# Refining an antibody Fv against the Barwin domain of pro-hevein

The starting design was an antibody Fv that sat across helices, strands and loops of the Barwin domain of pro-hevein, from the rubber tree Hevea brasiliensis. All structures and binding outcomes here were predicted by a model, not measured.

Target: GSASNVLATYHLYNSQDHGWDLNAASAYCSTWDANKPYSWRSKYGWTAFCGPVGAHGQSSCGKCLSVTNTGTGAKTTVRIVDQCSNGGLDLDVNVFRQLDTDGKGYERGHITVNYQFVDCGD

Starting design: VH: QVQLVQSGAEVKKPGASVKVSCKASGYTLDLSIFHWVRQAPGQGLEWMGRIITALPDTKYAPRLQDRVTMTRDTSTSTVYMELSSLRSEDTAVYYCARPGISMRDLGFYWGQGTTVTVSS VL: DVVMTQSPLSLPVTLGQPASISCKSSQSLVDSDGFDDVNWFQQRPGQSPRRLIYEASNRDSGVPDRFSGSGSGTDFTLKISRVEAEDVGVYYCMQTHLIPYTFGQGTRLEIK

Structure prediction before any mutation:
């Protein structure tokens, strides 16, 4: 599934500082994915998911999204580790800044993205 | 619910410094953007600067950058604004403000304001 | 610095009637994502400001739908469809496009 023109905000997960530990980051998906190998947990940057296309909650935990900033064209792959309630994505701040190449989204607090569910390759 | 509680009113002499605190409660201080805005008596609003607390990353209004410092203490969920070399025209109510920047918290919060009076 | 010019500066309104406040910027406020970097704030007497509108036209949570924002580029408008007694206060537009961020002079809304 895919969606266009979706709001994305950012959240500080401190993933590297926490050793990519889902419990330490208080991520929703930690209930099911906390014991995944380090290579799985650290393969992609993290996001919360509550977008208009795709199941919310447990059934989307661990899935991957290809995310494109519609304004800048920047693209990356993220893993869903968390939930949210405002109809979009809440990207780890490092992923967000990677997509926000002109810095305007970071100062504004959000960007507009397209996303597509993709195979994580693991 | 997030509340921003600022420190109490201050009376200062010209040339002194003032440090105003803004404590966030209801959520732990994580990546947040705090703005400082002041309002002289009977006047409009003037943006002083902002701090992004996680890094931290500060940007100040150029008119004030030689005299203003913004800091944070993540252990107490508090941000600070210090203004040095005070002048009478610095007499104002000083506000901290936190725009929502997360799907978890889209609110926009203001502190109650701190009156700083600079007089000889 | 981006100059934000509000008009009128004083706005007496009969209760129940519409009100309109204009804000003009000295340069375009459209960012690379197509958003207008303009906010509107209300400050009731003796209170801290409150954001009403962000990105020129989006109402903040909890703001009554009698408030609306419009405009793009350099010309922005805040409208109140039916003024109520609680709407008394000063209204400010604010640009967040370029540092330093700047406010308009304020528009004092009063019930006549």
């Amino acid at each position: 599934g895919s969606a266009s023109n979706v709001l994305a905000t950012y959240h500080l997960y401190n993933s590297q500082d926490h050793g990519w530990d889902l419990n330490a980051a208080s991520a929703y998906c930690s209930t099911w994915d906390a014991n995944k190998p380090y290579s799985w947990r650290s393969k992609y940057g993290w996001t919360a998911f509550c977008g208009p296309v795709g199941a919310h909650g447990q059934s989307s935990c661990g899935k991957c999204l290809s995310v494109t900033n519609t304004g800048t064209g920047a693209k990356t792959t993220v893993r869903i580790v968390d939930q949210c309630s405002n109809g979009g994505l809440d990207l780890d701040v490092n992923v967000f800044r990677q997509l926000d190449t002109d810095g305007k989204g970071y100062e504004r607090g959000h960007i507009t993205v397209n996303y597509q569910f993709v195979d994580c390759g693991d | 619910q997030v509340q921003l509680v600022q420190s109490g009113a201050e009376v200062k002499k010209p040339g002194a410094s003032v440090k105003v605190s803004c404590k966030a409660s209801g959520y732990t201080l994580d990546l947040s953007i705090f703005h400082w805005v002041r309002q002289a008596p009977g006047q409009g609003l003037e943006w002083m600067g902002r701090i992004i607390t996680a890094l931290p990353d500060t940007k100040y209004a150029p008119r004030l950058q030689d005299r203003v410092t913004m800091t944070r203490d993540t252990s107490t969920s508090t941000v600070y604004m210090e203004l040095s070399s005070l002048r009478s025209e610095d007499t104002a109510v000083y506000y901290c403000a936190r725009p929502g920047i997360s799907m978890r918290d889209l609110g926009f919060y203001w502190g109650q304001g701190t009156t700083v009076t600079v007089s000889s | 610095d981006v100059v934000m010019t509000q008009s009128p500066l004083s706005l007496p309104v009969t209760l129940g009637q519409p009100a309109s406040i204009s804000c003009k910027s000295s340069q375009s406020l459209v960012d690379s994502d197509g958003f207008d970097d303009v906010n509107w704030f209300q400050q009731r007497p003796g209170q801290s400001p409150r954001r009403l509108i962000y990105e020129a036209s989006n109402r903040d949570s909890g703001v009554p739908d009698r408030f609306s924002g419009s405009g793009s580029g350099t010309d922005f408008t805040l409208k109140i469809s039916r003024v109520e007694a609680e709407d008394v206060g000063v209204y400010y537009c604010m640009q967040t496009h370029l540092i330093p961020y700047t406010f308009g002079q304020g528009t004092r809304l009063e019930i006549k």

Numbering is sequential along each chain, and three-letter residue names without a chain label belong to the target.

Heavy-chain Leu31, Ile52 and Ile101 covered a largely hydrophobic patch around Tyr10, Leu12, Val93 and Tyr106. Heavy-chain Arg50 formed a salt bridge with Glu107, and heavy-chain Arg104 paired with Asp82 and Asp90. Light-chain Asp31, Asp33 and Phe35 gathered around Arg108. Each step began from the incumbent, the best design so far.

## Step 1

Heavy-chain methionine 103, lying against Leu7, Thr9 and Asn86, was changed to leucine. The light-chain changes were aspartate 31 to glutamate and aspartate 33 to serine, both at Arg108, and glutamate 55 to serine, at a hydrogen bond to His110.

The design ranked about level with the start, which stayed the incumbent. The leucine kept Leu7 and Asn86, and the new glutamate kept its Arg108 bridge, though close to acidic Asp102. The serines gave up the other bridge and the His110 bond without evident net cost.

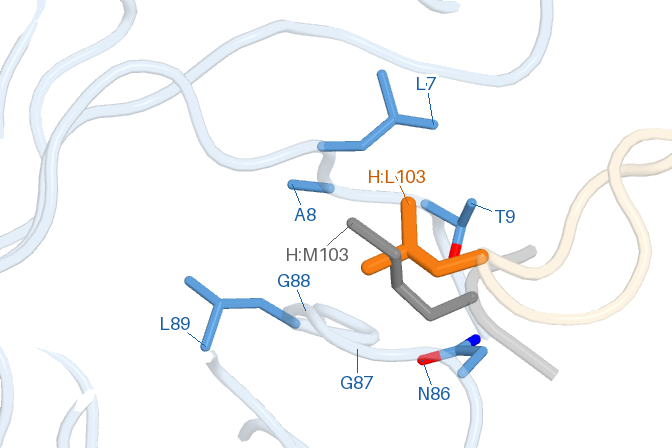
Heavy-chain methionine 103 (gray) to leucine (orange), with target residues including Leu7, Thr9 and Asn86 in blue. These views use one predicted model apiece and draw its polar contacts as dashes; some don't hold up in repeat predictions, and the text doesn't count them.

## Step 2

Heavy-chain arginine 104 and leucine 106 were both changed to serine, and light-chain phenylalanine 35 to glutamine. The arginine had held His11 and the two aspartates, the phenylalanine had touched Arg108 and His110, and the leucine had no regular partner.

Predicted binding was essentially unchanged, and the incumbent stayed. The variant could not be placed reliably, so contacts cannot explain the tie.

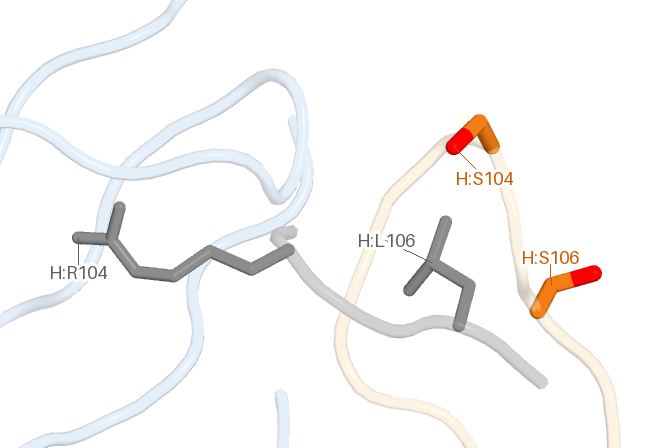
Heavy-chain arginine 104 and leucine 106, each to serine.

## Step 3

This step took heavy-chain isoleucine 52, on Tyr106, to phenylalanine and heavy-chain arginine 104, at the aspartate pair, to glutamate. Light-chain phenylalanine 35, on Arg108 and His110, went to isoleucine, and light-chain histidine 97, whose backbone bonded to Lys104, to aspartate.

The combination was predicted to bind worse and was dropped. Its placement was uncertain. Repulsion from Asp82 and Asp90 is plausible, but no change was isolated.

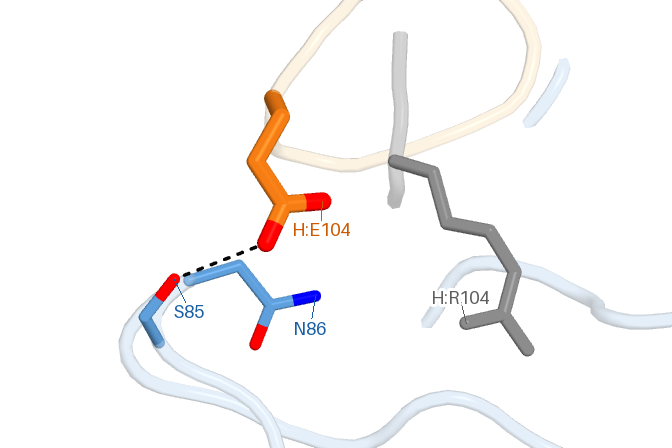
Heavy-chain arginine 104 to glutamate, with Ser85 and Asn86.

## Step 4

Three heavy-chain changes came together: leucine 55 to lysine, isoleucine 101 to methionine and arginine 104 to serine. The leucine had grazed Arg97 and Tyr106, the isoleucine had rested on Tyr10 and Gly109, and the arginine had bridged the aspartates.

This variant ranked lower and gave no dependable structure. The same serine had appeared in the tie at step 2, which casts some suspicion on the other two changes.

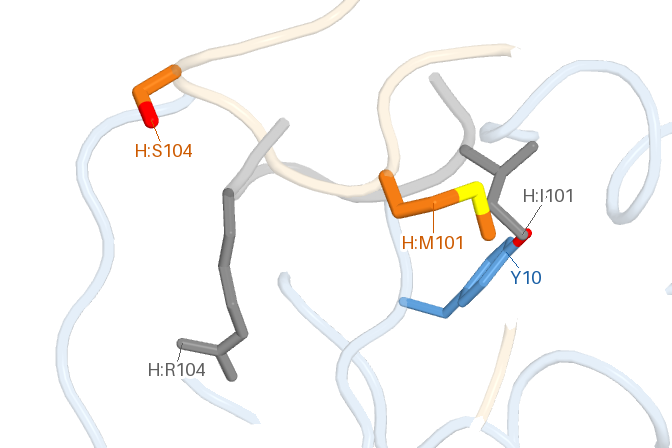
Heavy-chain arginine 104 to serine and isoleucine 101 to methionine, with Tyr10.

## Step 5

Light-chain aspartate 37, in marginal contact with Arg108, was changed to glutamine.

The change was predicted to stabilize the complex, and this design became the incumbent. The glutamine also only grazed Arg108, while light-chain Phe35 lost its packing there and light-chain His97 its bond to Lys104. These contacts do not account for the gain.

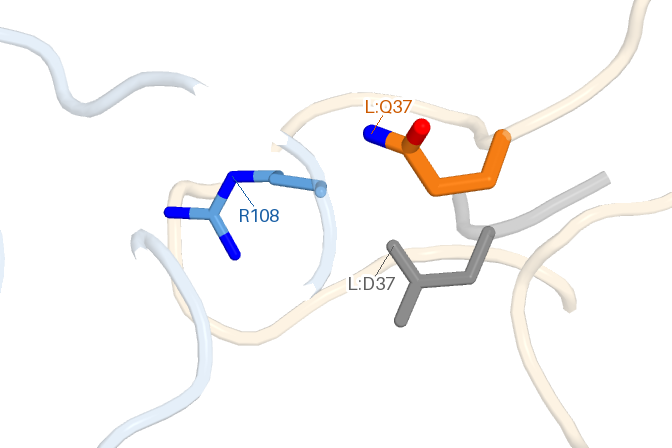
Light-chain aspartate 37 to glutamine, beside Arg108.

## Step 6

The heavy-chain changes were leucine 31 to tyrosine, arginine 50 to asparagine and leucine 55 to phenylalanine. The first had covered Tyr10, His11, Leu12 and Val93, the second had paired with Glu107, and the third had leaned on Tyr106.

They were expected neither to help nor to hurt and were not kept. The Fv shifted, with the tyrosine on Leu12 and Tyr106 and the phenylalanine on Arg97. The asparagine and heavy-chain His35 hydrogen-bonded to Glu107, perhaps compensating for the lost salt bridge.

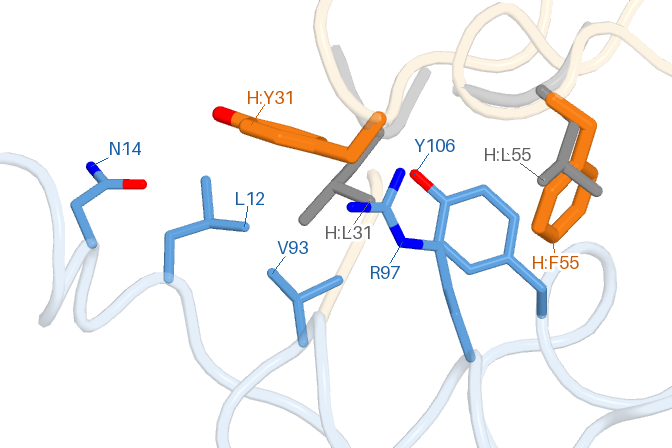
Heavy-chain leucine 31 to tyrosine and leucine 55 to phenylalanine, with Leu12, Arg97 and Tyr106.

## Step 7

Light-chain aspartate 33, salt-bridged to Arg108, was changed to glutamine.

The ranking hardly moved, and the incumbent stood. In a shifted pose, the glutamine hydrogen-bonded to Asn69, Thr70, Arg108 and the Thr112 backbone, and lay against Gly71, Ile111 and Thr112. An amide both donates and accepts hydrogen bonds, and this network may have roughly repaid the lost charge pair.

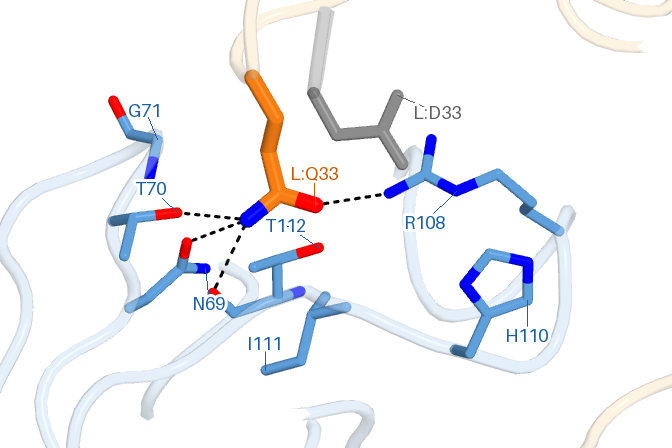
Light-chain aspartate 33 to glutamine, among Asn69, Thr70, Arg108 and Thr112.

## Step 8

Heavy-chain arginine 104, bonded to His11, Tyr13 and the aspartate pair, went to leucine, and heavy-chain leucine 106, without a steady partner, to serine. Light-chain glutamate 55, bonded to His110, went to threonine.

The result was predicted to bind far worse, with no trustworthy pose. Leucine cannot make the arginine's polar contacts, although the tie at step 2 warns against blaming that loss alone.

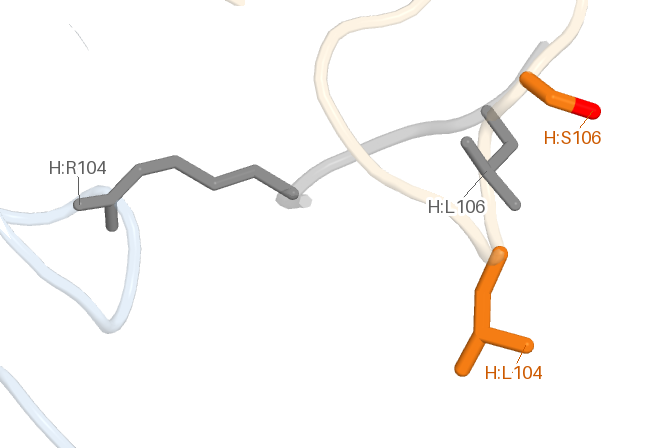
Heavy-chain arginine 104 to leucine and leucine 106 to serine.

## Step 9

Heavy-chain isoleucine 101, by now only brushing Thr9, Gly109 and His110, was changed to lysine.

This was expected to hurt and was set aside. The lysine scarcely reached Tyr10, and the Fv shifted, bringing heavy-chain Met103 onto His110. An unpartnered charge near the hydrophobic patch may have been costly in this setting.

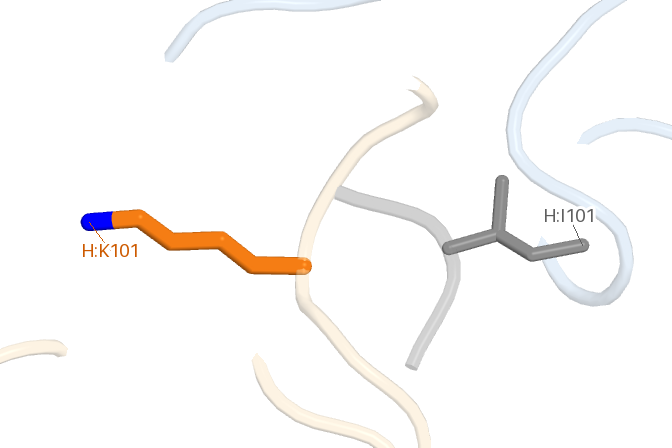
Heavy-chain isoleucine 101 to lysine.

## Step 10

Heavy-chain lysine 59, at the fringe of Glu107, was changed to serine.

The design ranked far lower and could not be positioned with confidence. So slight a contact hardly explains the fall. The lysine may have supplied longer-range attraction to Glu107 or supported its own loop.

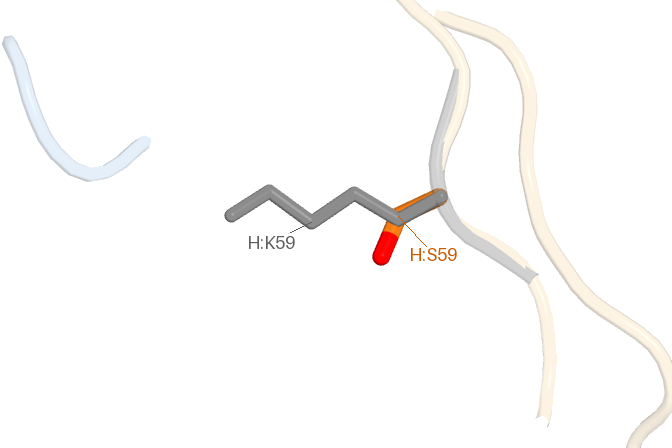
Heavy-chain lysine 59 to serine.

## Step 11

On the hydrophobic patch, heavy-chain leucine 31 went to asparagine and isoleucine 52 to histidine. Heavy-chain methionine 103, against Leu7, Thr9 and Asn86, went to threonine, and light-chain phenylalanine 35, grazing Thr112, to glutamine.

Predicted binding stayed about the same, so the incumbent remained. In an altered pose, the asparagine hydrogen-bonded to His11, the histidine to Tyr10 and the threonine to the Asn86 backbone, while the glutamine had no lasting contact. New polar bonds may have offset reduced hydrophobic burial.

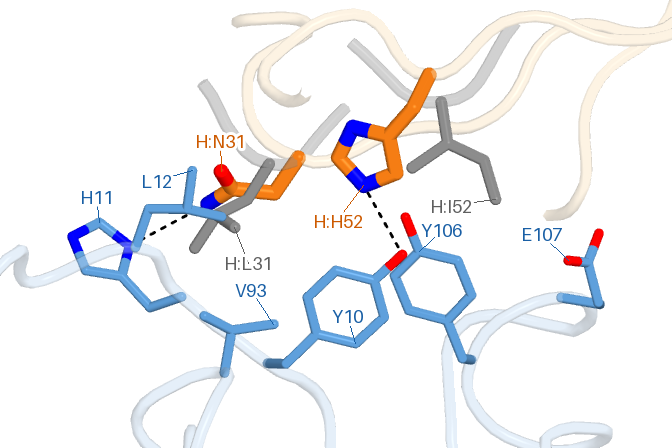
Heavy-chain leucine 31 to asparagine and isoleucine 52 to histidine, with Tyr10, His11 and Tyr106.

## Step 12

The light-chain changes were serine 32 to arginine, glutamate 55 to glutamine and tyrosine 101 to histidine. The old residues had hydrogen-bonded to Asp102, His110 and Glu107, respectively.

Together they were predicted to destabilize the complex greatly, and no reliable arrangement emerged. An arginine near Lys104 and Arg108 could have been repelled, and histidine may have fallen short of Glu107, but neither was tested alone.

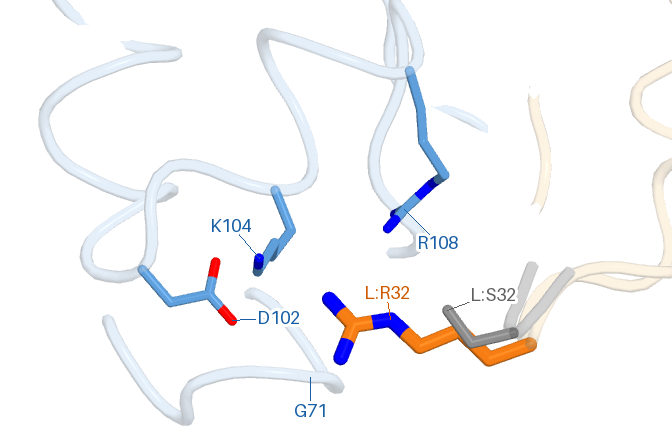
Light-chain serine 32 to arginine, with Asp102, Lys104 and Arg108.

## Step 13

Heavy-chain arginine 104, still engaging His11, Tyr13, Asp82 and Asp90, was changed to aspartate.

The variant ranked far below the incumbent, its pose unresolved. With the loop seated at that site, the reversal probably set one carboxylate against two others.

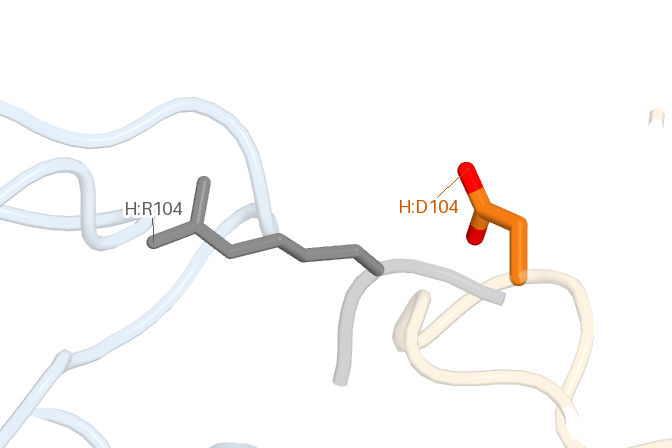
Heavy-chain arginine 104 to aspartate.

## Step 14

Heavy-chain isoleucines 33 and 52 went to phenylalanine. The first had skimmed Tyr10 and Tyr106 through Gly109, and the second had rested on Tyr106. Heavy-chain isoleucine 101, loosely against Thr9, Gly109 and His110, went to lysine, and light-chain aspartate 33, paired with Arg108, to glutamine.

This design was predicted to bind better and became the incumbent. The Fv shifted, and both rings met Tyr106, with heavy-chain Phe33 also on Glu107 and heavy-chain Phe52 on Tyr10. The glutamine again bonded to Asn69, Thr70 and the Thr112 backbone, the lysine had no steady contact, and heavy-chain Asp57 gained a salt bridge to Arg97. Since neither lysine nor glutamine had improved the ranking alone, aromatic packing is an attractive explanation, but only the combination was shown to rank higher.

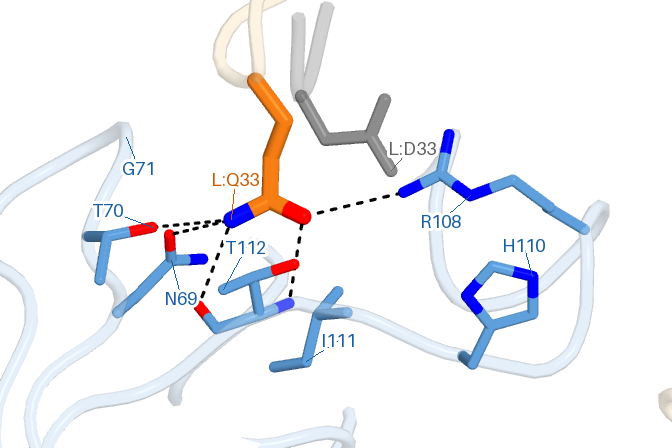
Light-chain aspartate 33 to glutamine, with Asn69, Thr70, Ile111 and Thr112.

## Step 15

Light-chain valine 38, which had no consistent target contact, was changed to leucine.

It ranked alongside the incumbent and was not retained. The leucine likewise stayed off the target, and heavy-chain Ala54 and Asp57 lost some packing with little apparent consequence.

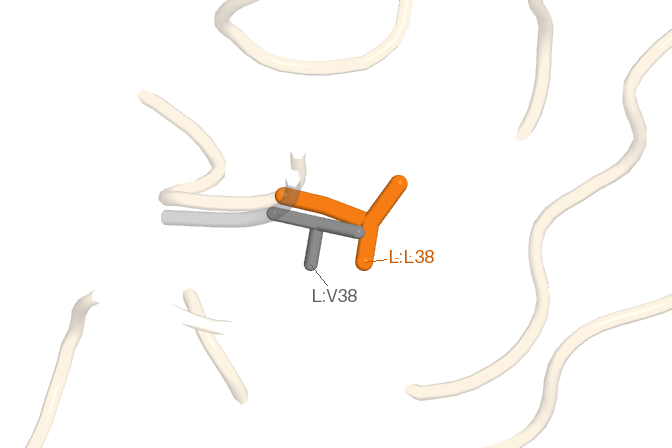
Light-chain valine 38 to leucine.

## Step 16

Heavy-chain arginine 104 went to aspartate, light-chain aspartate 36 to glutamate and light-chain isoleucine 99 to phenylalanine. None steadily touched the target in the incumbent.

The trio ranked higher and was carried forward. The phenylalanine just reached Glu107, the two acids found no partner, and heavy-chain Leu55 settled onto Leu12, which leaves the gain largely unexplained. The reversal so costly in step 13 was probably tolerated because this position had already left Asp82 and Asp90.

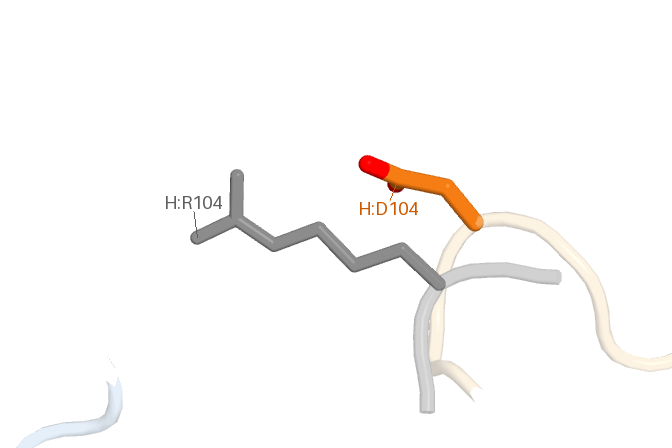
Heavy-chain arginine 104 to aspartate, with no target residue near enough to draw.

## Step 17

Light-chain threonine 96, whose backbone bonded to Lys104, was changed to glutamine.

No real difference in binding was predicted, and the incumbent held. The glutamine kept that bond and added one to Glu107, and heavy-chain Ser102 bonded to the Arg108 backbone. Heavy-chain Phe52 and Leu55, however, came off Tyr10 and Leu12, possibly cancelling the benefit.

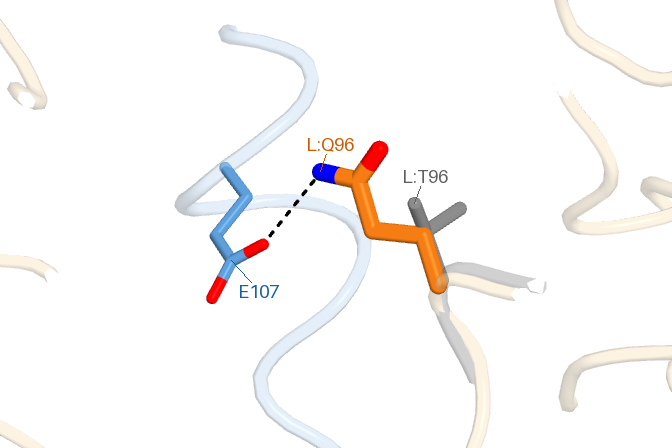
Light-chain threonine 96 to glutamine, beside Glu107.

## Step 18

Heavy-chain leucine 55, nestled against Leu12 and Val93, was changed to aspartate.

The change was predicted to destabilize the complex and was discarded. The aspartate bridged to Arg97 and hydrogen-bonded to Tyr106, but heavy-chain Asp57 lost those same interactions. Hydrophobic packing had apparently been spent on polar contacts the design already had.

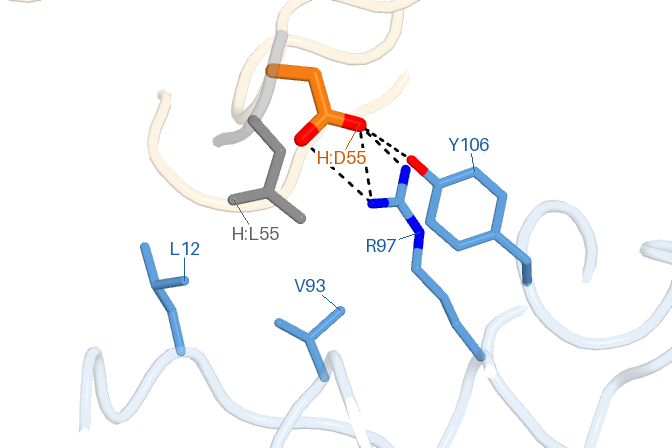
Heavy-chain leucine 55 to aspartate, with Leu12, Val93, Arg97 and Tyr106.

## The final design and what the target wants

The best design came from step 16: VH: QVQLVQSGAEVKKPGASVKVSCKASGYTLDLSFFHWVRQAPGQGLEWMGRIFTALPDTKYAPRLQDRVTMTRDTSTSTVYMELSSLRSEDTAVYYCARPGKSMDDLGFYWGQGTTVTVSS VL: DVVMTQSPLSLPVTLGQPASISCKSSQSLVDSQGFEQVNWFQQRPGQSPRRLIYEASNRDSGVPDRFSGSGSGTDFTLKISRVEAEDVGVYYCMQTHLFPYTFGQGTRLEIK

It carried heavy-chain Phe33, Phe52, Lys101 and Asp104 with light-chain Gln33, Glu36, Gln37 and Phe99. It ranked far higher than the start, although its interface was predicted with only moderate confidence.

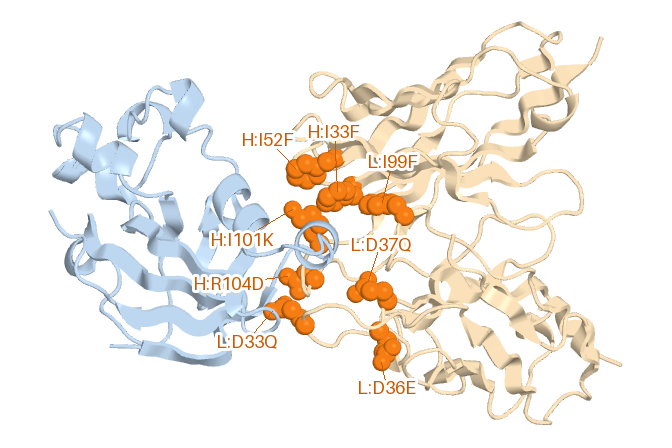
The final complex, with the target pale blue, the Fv pale orange and side chains that differ from the start as orange spheres.

The predictions favored hydrophobic cover over Tyr10, Leu12, Val93 and Tyr106, supplied by aromatic rings at heavy-chain 33 and 52 and leucines at heavy-chain 31 and 55. Around it they favored complementary polar groups: heavy-chain Arg50 and light-chain Tyr101 for Glu107, heavy-chain Asp57 for Arg97, light-chain Asp31 for Arg108 and light-chain Ser32 for Asp102. An amide at light-chain 33 suited Asn69, Thr70 and Thr112, though it brought no gain alone.

They argued against an acid at heavy-chain 55, against trimming heavy-chain Lys59 to serine, and against replacing the hydrogen-bonding residues at light-chain 32, 55 and 101 together. An acid at heavy-chain 104 was disfavored while that position faced Asp82 and Asp90 but accepted once it had moved away, so a charge is best judged against the current pose.